# Side-chain swaps in a nanobody against phosphomethylpyrimidine kinase

The target is phosphomethylpyrimidine kinase from a candidate division WOR-3 bacterium, possibly just one domain of it.

Target sequence: MEVFMSESDAVIQKLNQAVQLIESCAELVLLVPEVRTNIVFALPDASTPADVAAVDGRITVVNNRPKAAGPVRFGASDHLARFVLELRRFAPAVRSAVNFRWNERIRKVVEKWAGQHGFRIGIIDRSREPKELLGKDRMSVPWKVEQVLQSTGGIVPEVVSETSGWGKEPMFILLGPEPVVVAQRLVDIARIYHQSA

Starting nanobody, numbered sequentially along the chain: QVQLVESGGGLVQAGGSLRLSCAASGSDFDKYNAGWYRQAPGKQRELVAAISSKDFAFYADSVKGRFTISRDNAKNTVYLQMNSLKPGDTAVYYCNLVKYTEKGTIQYWGQGTQVTVSS

A model of the two together, with the target as the first chain:
């Protein structure tokens, strides 16, 4: 059945559904990083961060539960939105991403989970970042995508691991076609992590 | 279903140039990303260059500024122009097509063409 919603309304609606899924998962508390979690969803023809919806204020922890700090809206993400936009130059079907905490215990869970699904993990090693890009987060996005593609042999992966940035929190990023897909994957990882504790 | 045939390899002196071609059979070439990979004896296959279905190119650091990937969708062909060749570029070069779908990634590979760069 065709719906008379705009593409923008559909993006907002789907992203809200994914946020609700995240907020309902108490196990995610341990995976919310210090910089908070965000989840993004790009319009089909997105070209700038203004065309990408995200959570205004990101997702934090309140009363031991994940909690969106503000509403879903377009333009509420800069770096993660630009990362998705750059990846879309190679894989237009990728329209959504969500970031979460990196540590050694979480890494072991992510690697096992990805292996079981036949998913690739892209690697960004920031110790290799050119000195002229340090401190210029917007300018580093093309470099990061190049690192991801080199690490996977030219294939856009389902998961990215970003580490080794001095003063920068390490991070996992899930990539996918829609926000419910990446949110469900994050929930699955969180539940596996919780059971292994 | 897609078959890939590389050509244009050979022996060349350091500093020289070669142009590799990869002809694809089958439909929907314009929907695939294309790439060139290489494998030297005793080493793992590595990415050299890739070009998306939208003509955005990506290069390994070791070849930036020296190699250029391009595609001709009318001829179902992808090219690798290799300039300023070095002995370290000696390898078998493979063509690859990649398509991203909701169910996964589809890849096709060619049989390879030898490039030998003498010092």
């Amino acid at each position: 059945m065709e719906v008379f919603m705009s593409e923008s309304d559909a993006v907002i609606q789907k992203l809200n559904q994914a946020v609700q899924l995240i907020e309902s998962c108490a196990e995610l508390v341990l995976l919310v990083p210090e910089v908070r979690t965000n989840i993004v969803f790009a319009l089909p023809d997105a070209s700038t961060p203004a065309d990408v919806a995200a959570v205004d204020g990101r997702i934090t922890v309140v009363n031991n539960r994940p909690k969106a700090a503000g509403p879903v809206r377009f333009g509420a993400s800069d770096h993660l939105a630009r990362f998705v936009l750059e990846l879309r130059r190679f894989a237009p079907a990728v329209r959504s991403a969500v970031n979460f905490r990196w540590n050694e215990r979480i890494r072991k869970v992510v690697e096992k989970w990805a292996g079981q699904h036949g998913f690739r993990i892209g690697i960004i090693d920031r110790s290799r970042e050119p000195k002229e890009l340090l401190g210029k987060d917007r300018m580093s996005v093309p470099w990061k995508v190049e690192q991801v593609l080199q690490s996977t042999g030219g294939i856009v992966p389902e998961v990215v691991s970003e580490t080794s940035g001095w003063g920068k929190e390490p991070m996992f990023i899930l990539l996918g076609p829609e926000p419910v897909v990446v949110a469900q994957r994050l929930v699955d990882i969180a539940r596996i992590y919780h059971q292994s504790a | 279903q897609v078959q890939l045939v590389e050509s244009g390899g050979g022996l060349v002196q350091a500093g020289g140039s070669l142009r590799l071609s990869c002809a694809a059979s089958g439909s929907d070439f314009d929907k695939y990303n294309a790439g060139w990979y290489r494998q030297a004896p005793g080493k793992q296959r590595e990415l050299v260059a890739a070009i998306s279905s939208k003509d955005f190119a990506f290069y390994a650091d070791s070849v930036k500024g020296r190699f250029t990937i391009s595609r001709d969708n009318a001829k179902n062909t992808v090219y690798l122009q290799m300039n300023s060749l070095k002995p370290g570029d000696t390898a078998v070069y493979y063509c690859n097509l990649v398509k991203y779908t909701e169910k996964g990634t589809i890849q096709y590979w060619g049989q390879g063409t030898q490039v030998t760069v003498s010092s």

All structures and outcomes here are computed: a structure prediction model's assessment of the interface decides each effect, and nothing is measured in a lab.

## CDR3 and CDR2 contacts

The nanobody's CDR3 residue E102 has no stable contact, and T105 only grazes the target's R120 and I155. What happens with E102T and T105V together?

Predicted affinity rises, and this variant replaces the starting design as the reference. T102 rests against the target's P177, and V105 against its I155. Valine has threonine's shape with a methyl in place of the hydroxyl, which plausibly suits a nonpolar neighbor, though neither swap is tested alone.

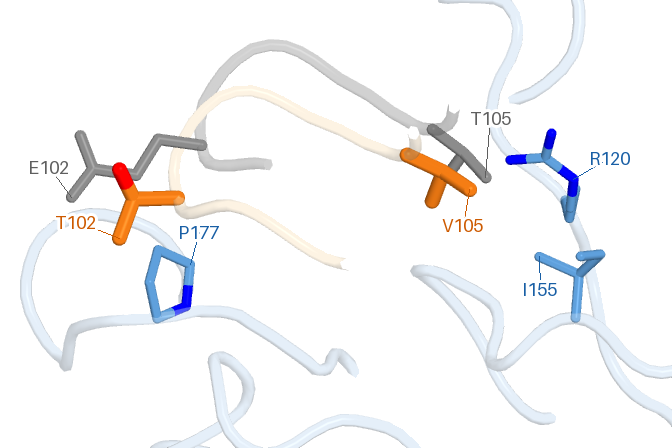
T105V and E102T near the target's R120, I155 and P177, with old side chains gray, new ones orange and target residues blue. Only one of the repeated predictions is pictured each time, with dashes for its possible hydrogen bonds; the description keeps to bonds found in a majority of the models.

In CDR2, F58 lies against the target's E146, L149 and Q150, all in a helix. How does F58Q compare?

The calculation disfavors it, so F58 stays. Q58 touches the target's F90, E146 and L149 and hydrogen-bonds to Q150 and the E146 backbone. Elsewhere, the nanobody's D61 comes near the like-charged E146, and T102 loses its contact. The new bonds probably fail to repay the cost of putting a polar amide against a partly greasy patch.

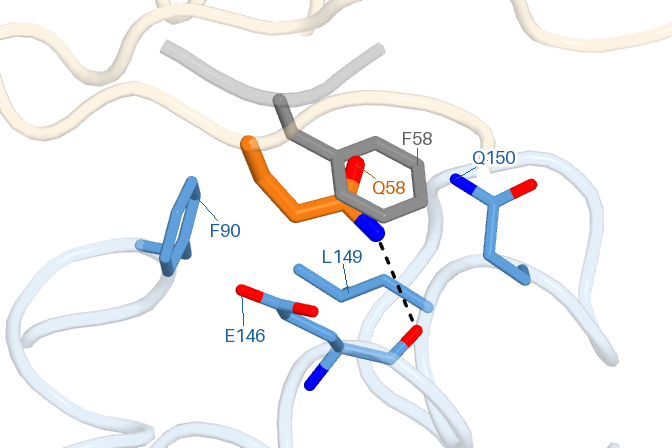
F58Q with the target's F90, E146, L149 and Q150.

Q107, in CDR3, just brushes the target's R120 and I155. What does Q107Y do?

The result is a predicted loss, and the swap is dropped. Y107 only skims R120, while the nanobody's V105 comes off I155 and its D61 sits near the target's E146. The ring seems to disturb a neighbor's packing without adding any of its own.

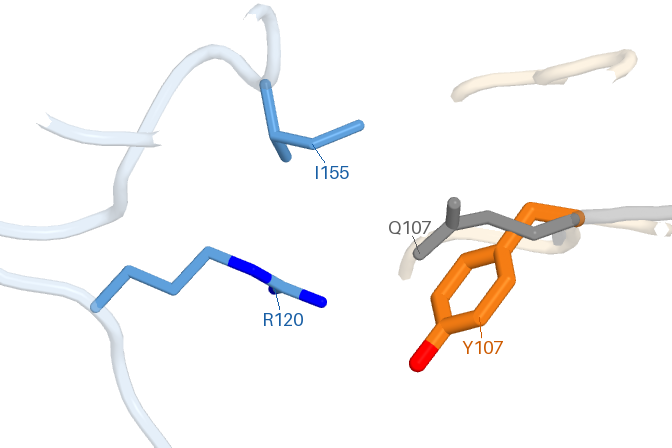
Q107Y beside the target's R120 and I155.

Back in CDR2, D55 has no lasting contact, F56 leans on the target's R89, and F58 covers its E146, L149 and Q150. What follows from D55R, F56A and F58L?

This variant is favored by the calculation and becomes the reference. R55 still has no steady partner, A56 meets the target's R89 and F90, and L58 meets F90, E146 and L149. The backbone of the nanobody's Y59 gains a hydrogen bond to Q150. These changes come despite D61 nearing E146, Y100 leaving the target's F90 and T102 leaving P177. Smaller nonpolar side chains may let CDR2 settle closer, but the credit belongs to all three swaps jointly.

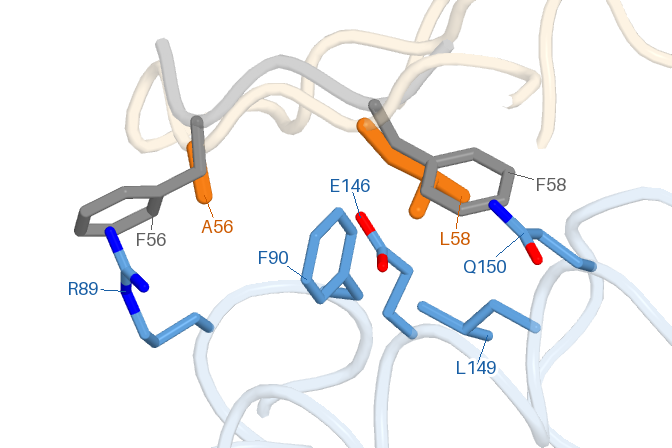
F58L and F56A with the target's R89, F90, E146, L149 and Q150.

## Around the target's F90 and V156

N33 in CDR1 hydrogen-bonds to the backbone of the target's F90. L58 touches the target's F90, E146 and L149, and V98 in CDR3 touches its I155. How do N33T, L58P and V98I fare together?

Predicted affinity falls sharply, and the reference stands. T33 loses the hydrogen bond, and I98 makes only glancing contact with the target's G154 and I155. P58 keeps leucine's partners, and the nanobody's Y100 regains contact with F90. The lost bond, the looser packing or proline's constraint on the backbone could each be responsible.

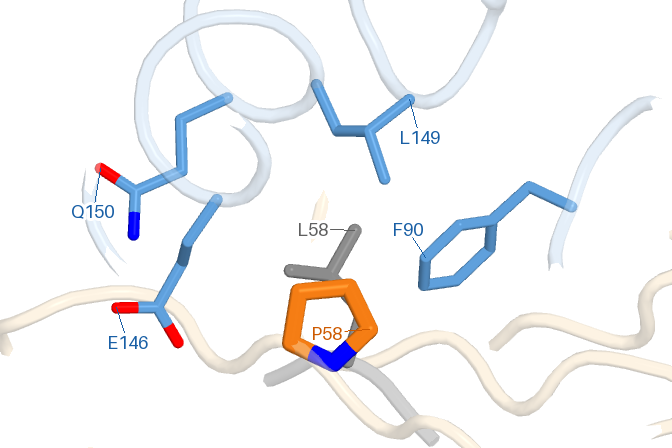
L58P with the target's F90, E146, L149 and Q150.

The nanobody's A57 hardly reaches the target's F90, and Y59 bonds through its backbone to Q150. Y100 lies on the target's A91 and V156 and hydrogen-bonds to the V156 backbone. What is the effect of A57L, Y59L and Y100R?

Together they are predicted to be harmless but no help, so none is kept. R100 preserves the V156 bond and adds a salt bridge to the target's E158. The L57 backbone bonds to R89, while L59 loses the Q150 bond. The nanobody also shifts: framework Y37 switches its bond from the target's G153 to G154, L47 reaches E146 and Q150, and S52 loses its bond to R89. Gains and losses may simply cancel.

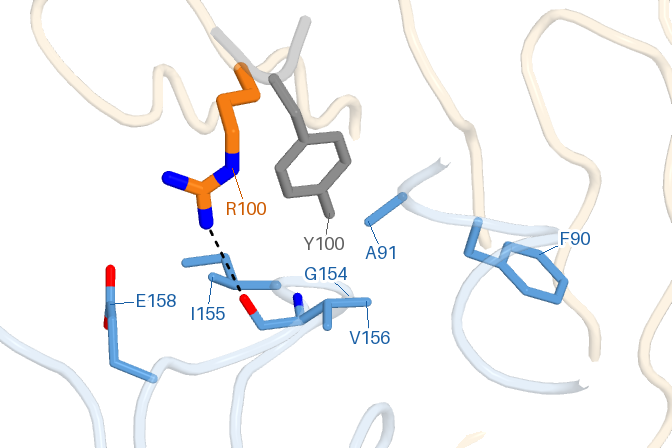
Y100R with the target's F90, A91, G154, I155, V156 and E158.

Y100F removes only the hydroxyl from the tyrosine that touches the target's A91 and bonds to V156. Where does that leave the design?

The swap is predicted to be harmful and is set aside. F100 contacts the target's A91, I155 and V156, but cannot form the hydrogen bond. The pose moves, bringing a few new contacts while the nanobody's A56, L58 and Y59 lose theirs with F90, L149 and Q150, respectively. The hydroxyl's bond likely helps hold the whole nanobody in position.

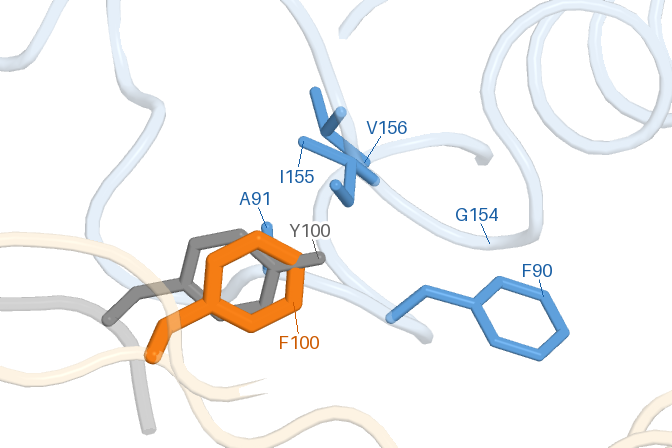
Y100F with the target's F90, A91, G154, I155 and V156.

S52 in CDR2 hydrogen-bonds to the backbone of the target's R89 and touches F90. A56 contacts both residues, and Y100 holds the target's A91 and V156. What comes of S52P, A56S and Y100R?

The predicted loss is large, and the variant is discarded. The model cannot place it on the target with confidence, so there are no new contacts to read. R100 is tolerated in an earlier combination, which points suspicion toward the CDR2 swaps. Proline, in particular, cannot supply serine's hydrogen bond.

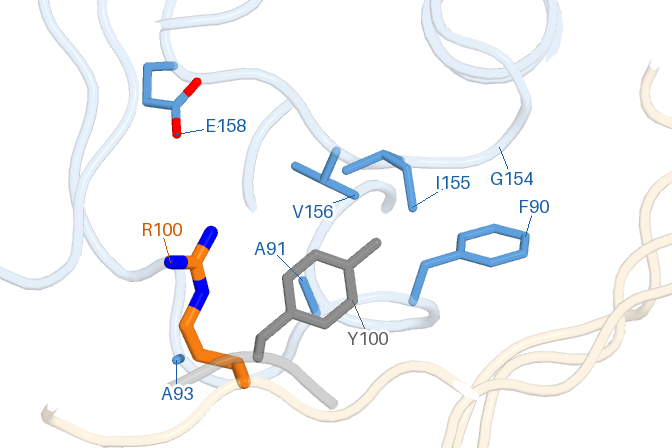
Y100R, with the variant overlaid on the reference pose, near the target's F90, A91, A93, G154, I155, V156 and E158.

The nanobody's A57 makes only faint contact with the target's F90. How does A57I perform alone?

It brings a predicted gain and is carried forward as the new reference. I57 touches F90 just as faintly, so the contacts do not explain the result. One possibility is that a β-branched side chain steadies the local backbone.

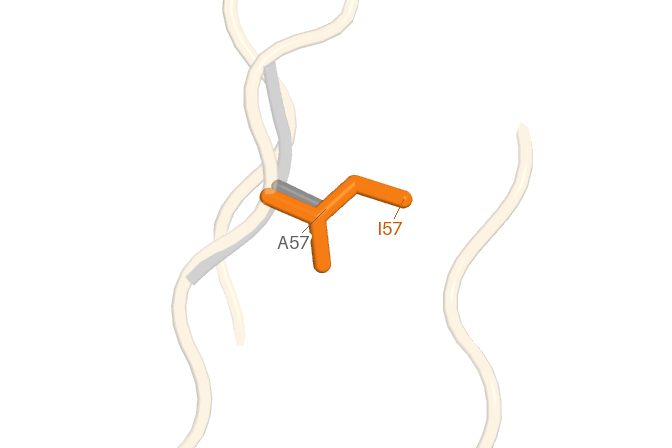
A57I, with no target residue close enough to draw.

Next door, L58 sits against the target's F90, E146 and L149. What does L58Y change?

Predicted affinity falls, and leucine remains. Y58 has the same partners, but the nanobody's Y59 and D61 both lose hydrogen bonds to the target's Q150. The longer side chain may keep those neighbors from reaching the helix.

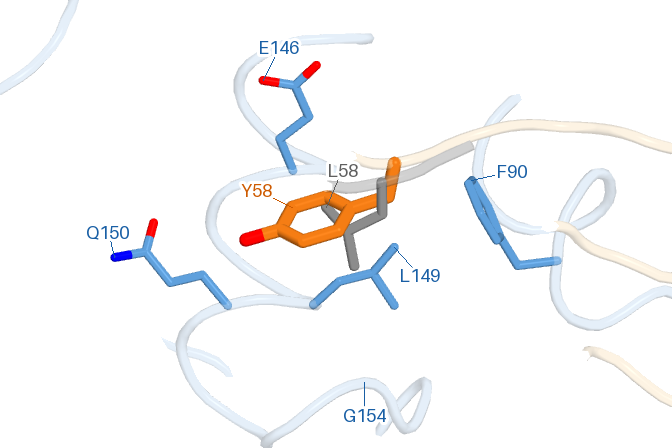
L58Y with the target's F90, E146, L149, Q150 and G154.

The nanobody's S52 and Y100 bond to the target's backbone at R89 and V156, respectively. What happens with S52Q and Y100I?

The calculation strongly disfavors the pair, which is not kept. No reliable binding pose emerges. Isoleucine's side chain cannot hydrogen-bond, and glutamine may be too long for serine's place, so both anchors could be lost at once.

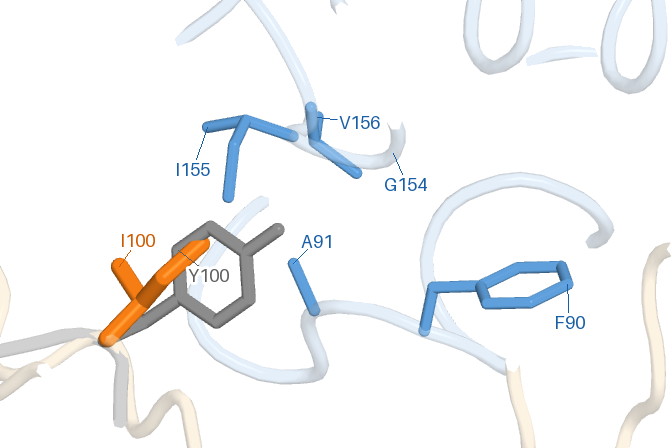
Y100I, with the variant overlaid on the reference pose, near the target's F90, A91, G154, I155 and V156.

## The CDR loops and their edges

K103, in CDR3, has no consistent contact with the target. What does K103V do?

Predicted affinity is about the same, and the reference is unchanged. V103 finds no partner either, so the position probably contributes little.

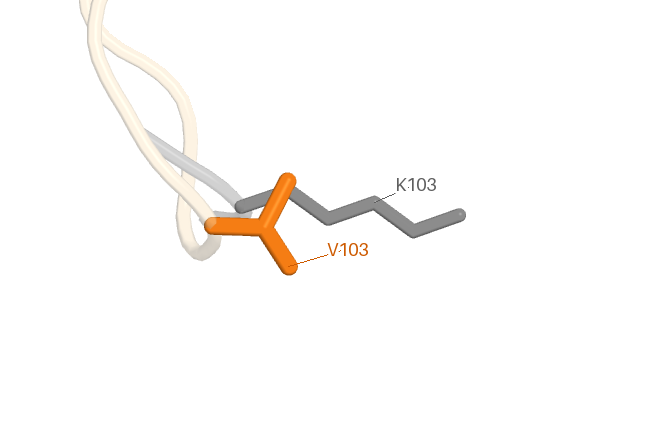
K103V, with no target residue near enough to show.

The nanobody's K54 rests on the target's P92, and V98 on its I155. How do K54Y and V98W fare?

They are predicted to be very harmful, and both are dropped. Y54 still touches P92, and W98 contacts the target's G154 and I155. The nanobody's Y100 gains contact with I155, while D61 loses its bond to Q150. Tryptophan may be too bulky here, although its effect cannot be separated from that of Y54.

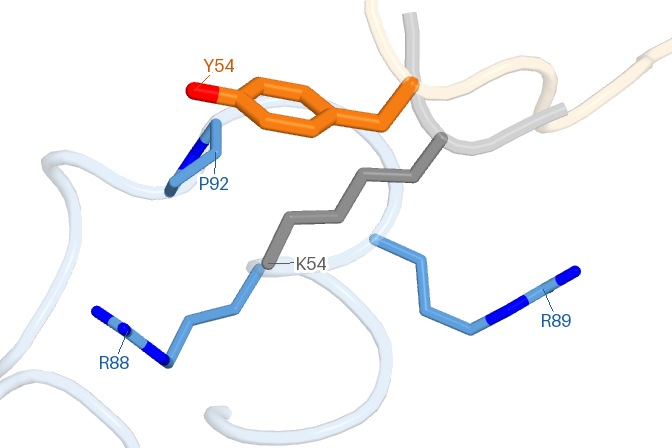
K54Y with the target's R88, R89 and P92.

Y100 lays its ring on the target's A91 and V156 and bonds to the V156 backbone. How does Y100N compare?

The calculation is essentially indifferent, so tyrosine stays. N100 keeps the A91 contact and the V156 hydrogen bond. The nanobody's T102 returns to the target's P177, while V98 comes off I155. Set beside Y100F, this suggests that the hydrogen bond matters more than the ring.

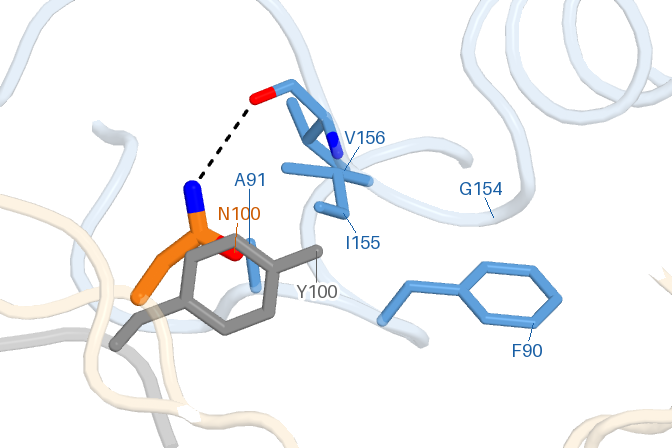
Y100N with the target's F90, A91, G154, I155 and V156.

D30, in CDR1, makes no regular contact with the target. What follows from D30S?

There is no clear predicted gain or loss, and the swap is not adopted. S30 also lacks a steady partner, so this charge appears to matter little.

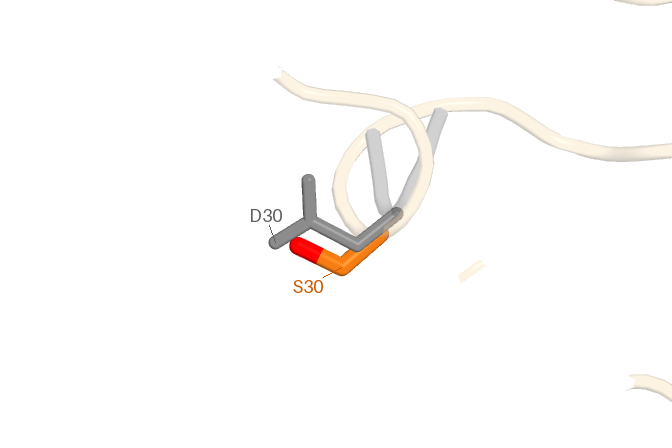
D30S, with no target residue close enough to draw.

The nanobody's Y59 hydrogen-bonds to the target's Q150 through its own backbone. What is the effect of Y59K?

It is predicted to be harmless, with no benefit, and the reference holds. K59 makes the same bond, which fits a contact that uses the main chain and leaves the side chain free to vary.

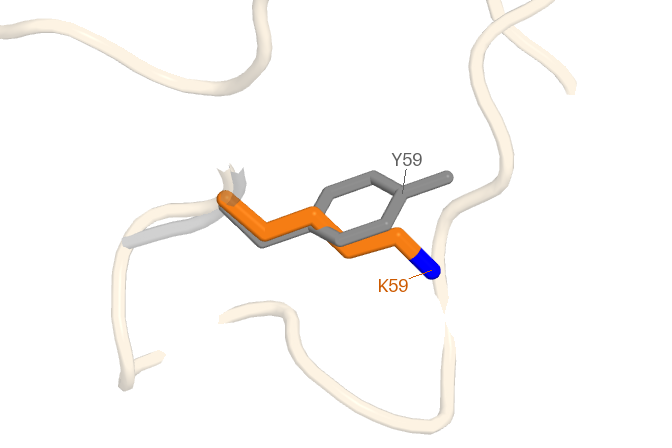
Y59K, with no target residue near enough to show.

## The complex as a whole

The best design is the reference established by A57I, carrying D55R, F56A, A57I, F58L, E102T and T105V. Its predicted affinity is far above that of the starting nanobody, and its interface is modelled with confidence.

Final sequence: QVQLVESGGGLVQAGGSLRLSCAASGSDFDKYNAGWYRQAPGKQRELVAAISSKRAILYADSVKGRFTISRDNAKNTVYLQMNSLKPGDTAVYYCNLVKYTTKGVIQYWGQGTQVTVSS

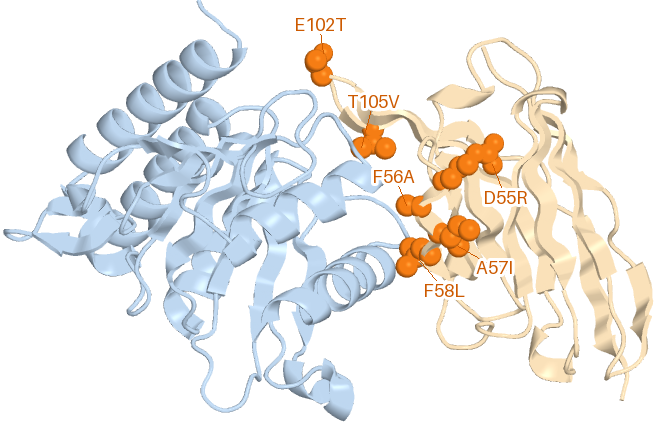
The whole final complex, with the target pale blue, the nanobody pale orange and side chains that differ from the start as orange spheres.

The predictions favor a binder that hydrogen-bonds to the target's exposed backbone. The nanobody's N33 bonds to F90, S52 to R89, Y37 to G153 and Y100 to V156. The evidence is clearest at position 100, which wants a hydrogen-bond donor such as tyrosine or asparagine. Variants that alter N33 or S52 do much worse, though always alongside other swaps.

Around these bonds, the calculation favors modest nonpolar side chains on the binder: A56 by the target's R89 and F90, L58 by F90 and L149, and V98 and V105 on I155. Isoleucine is preferred to alanine at 57, for no visible reason. The target's Q150 bonds to the nanobody's D61 and the backbone at 59, and E146 forms a salt bridge with the untested K64. Binder positions 30, 59 and 103 tolerate the swaps tried.

The swaps to avoid, by these predictions, are glutamine or tyrosine at 58, tyrosine at 107 and phenylalanine at 100. Proline in CDR2 and larger side chains at 98 are suspect too, though they appear only in combinations.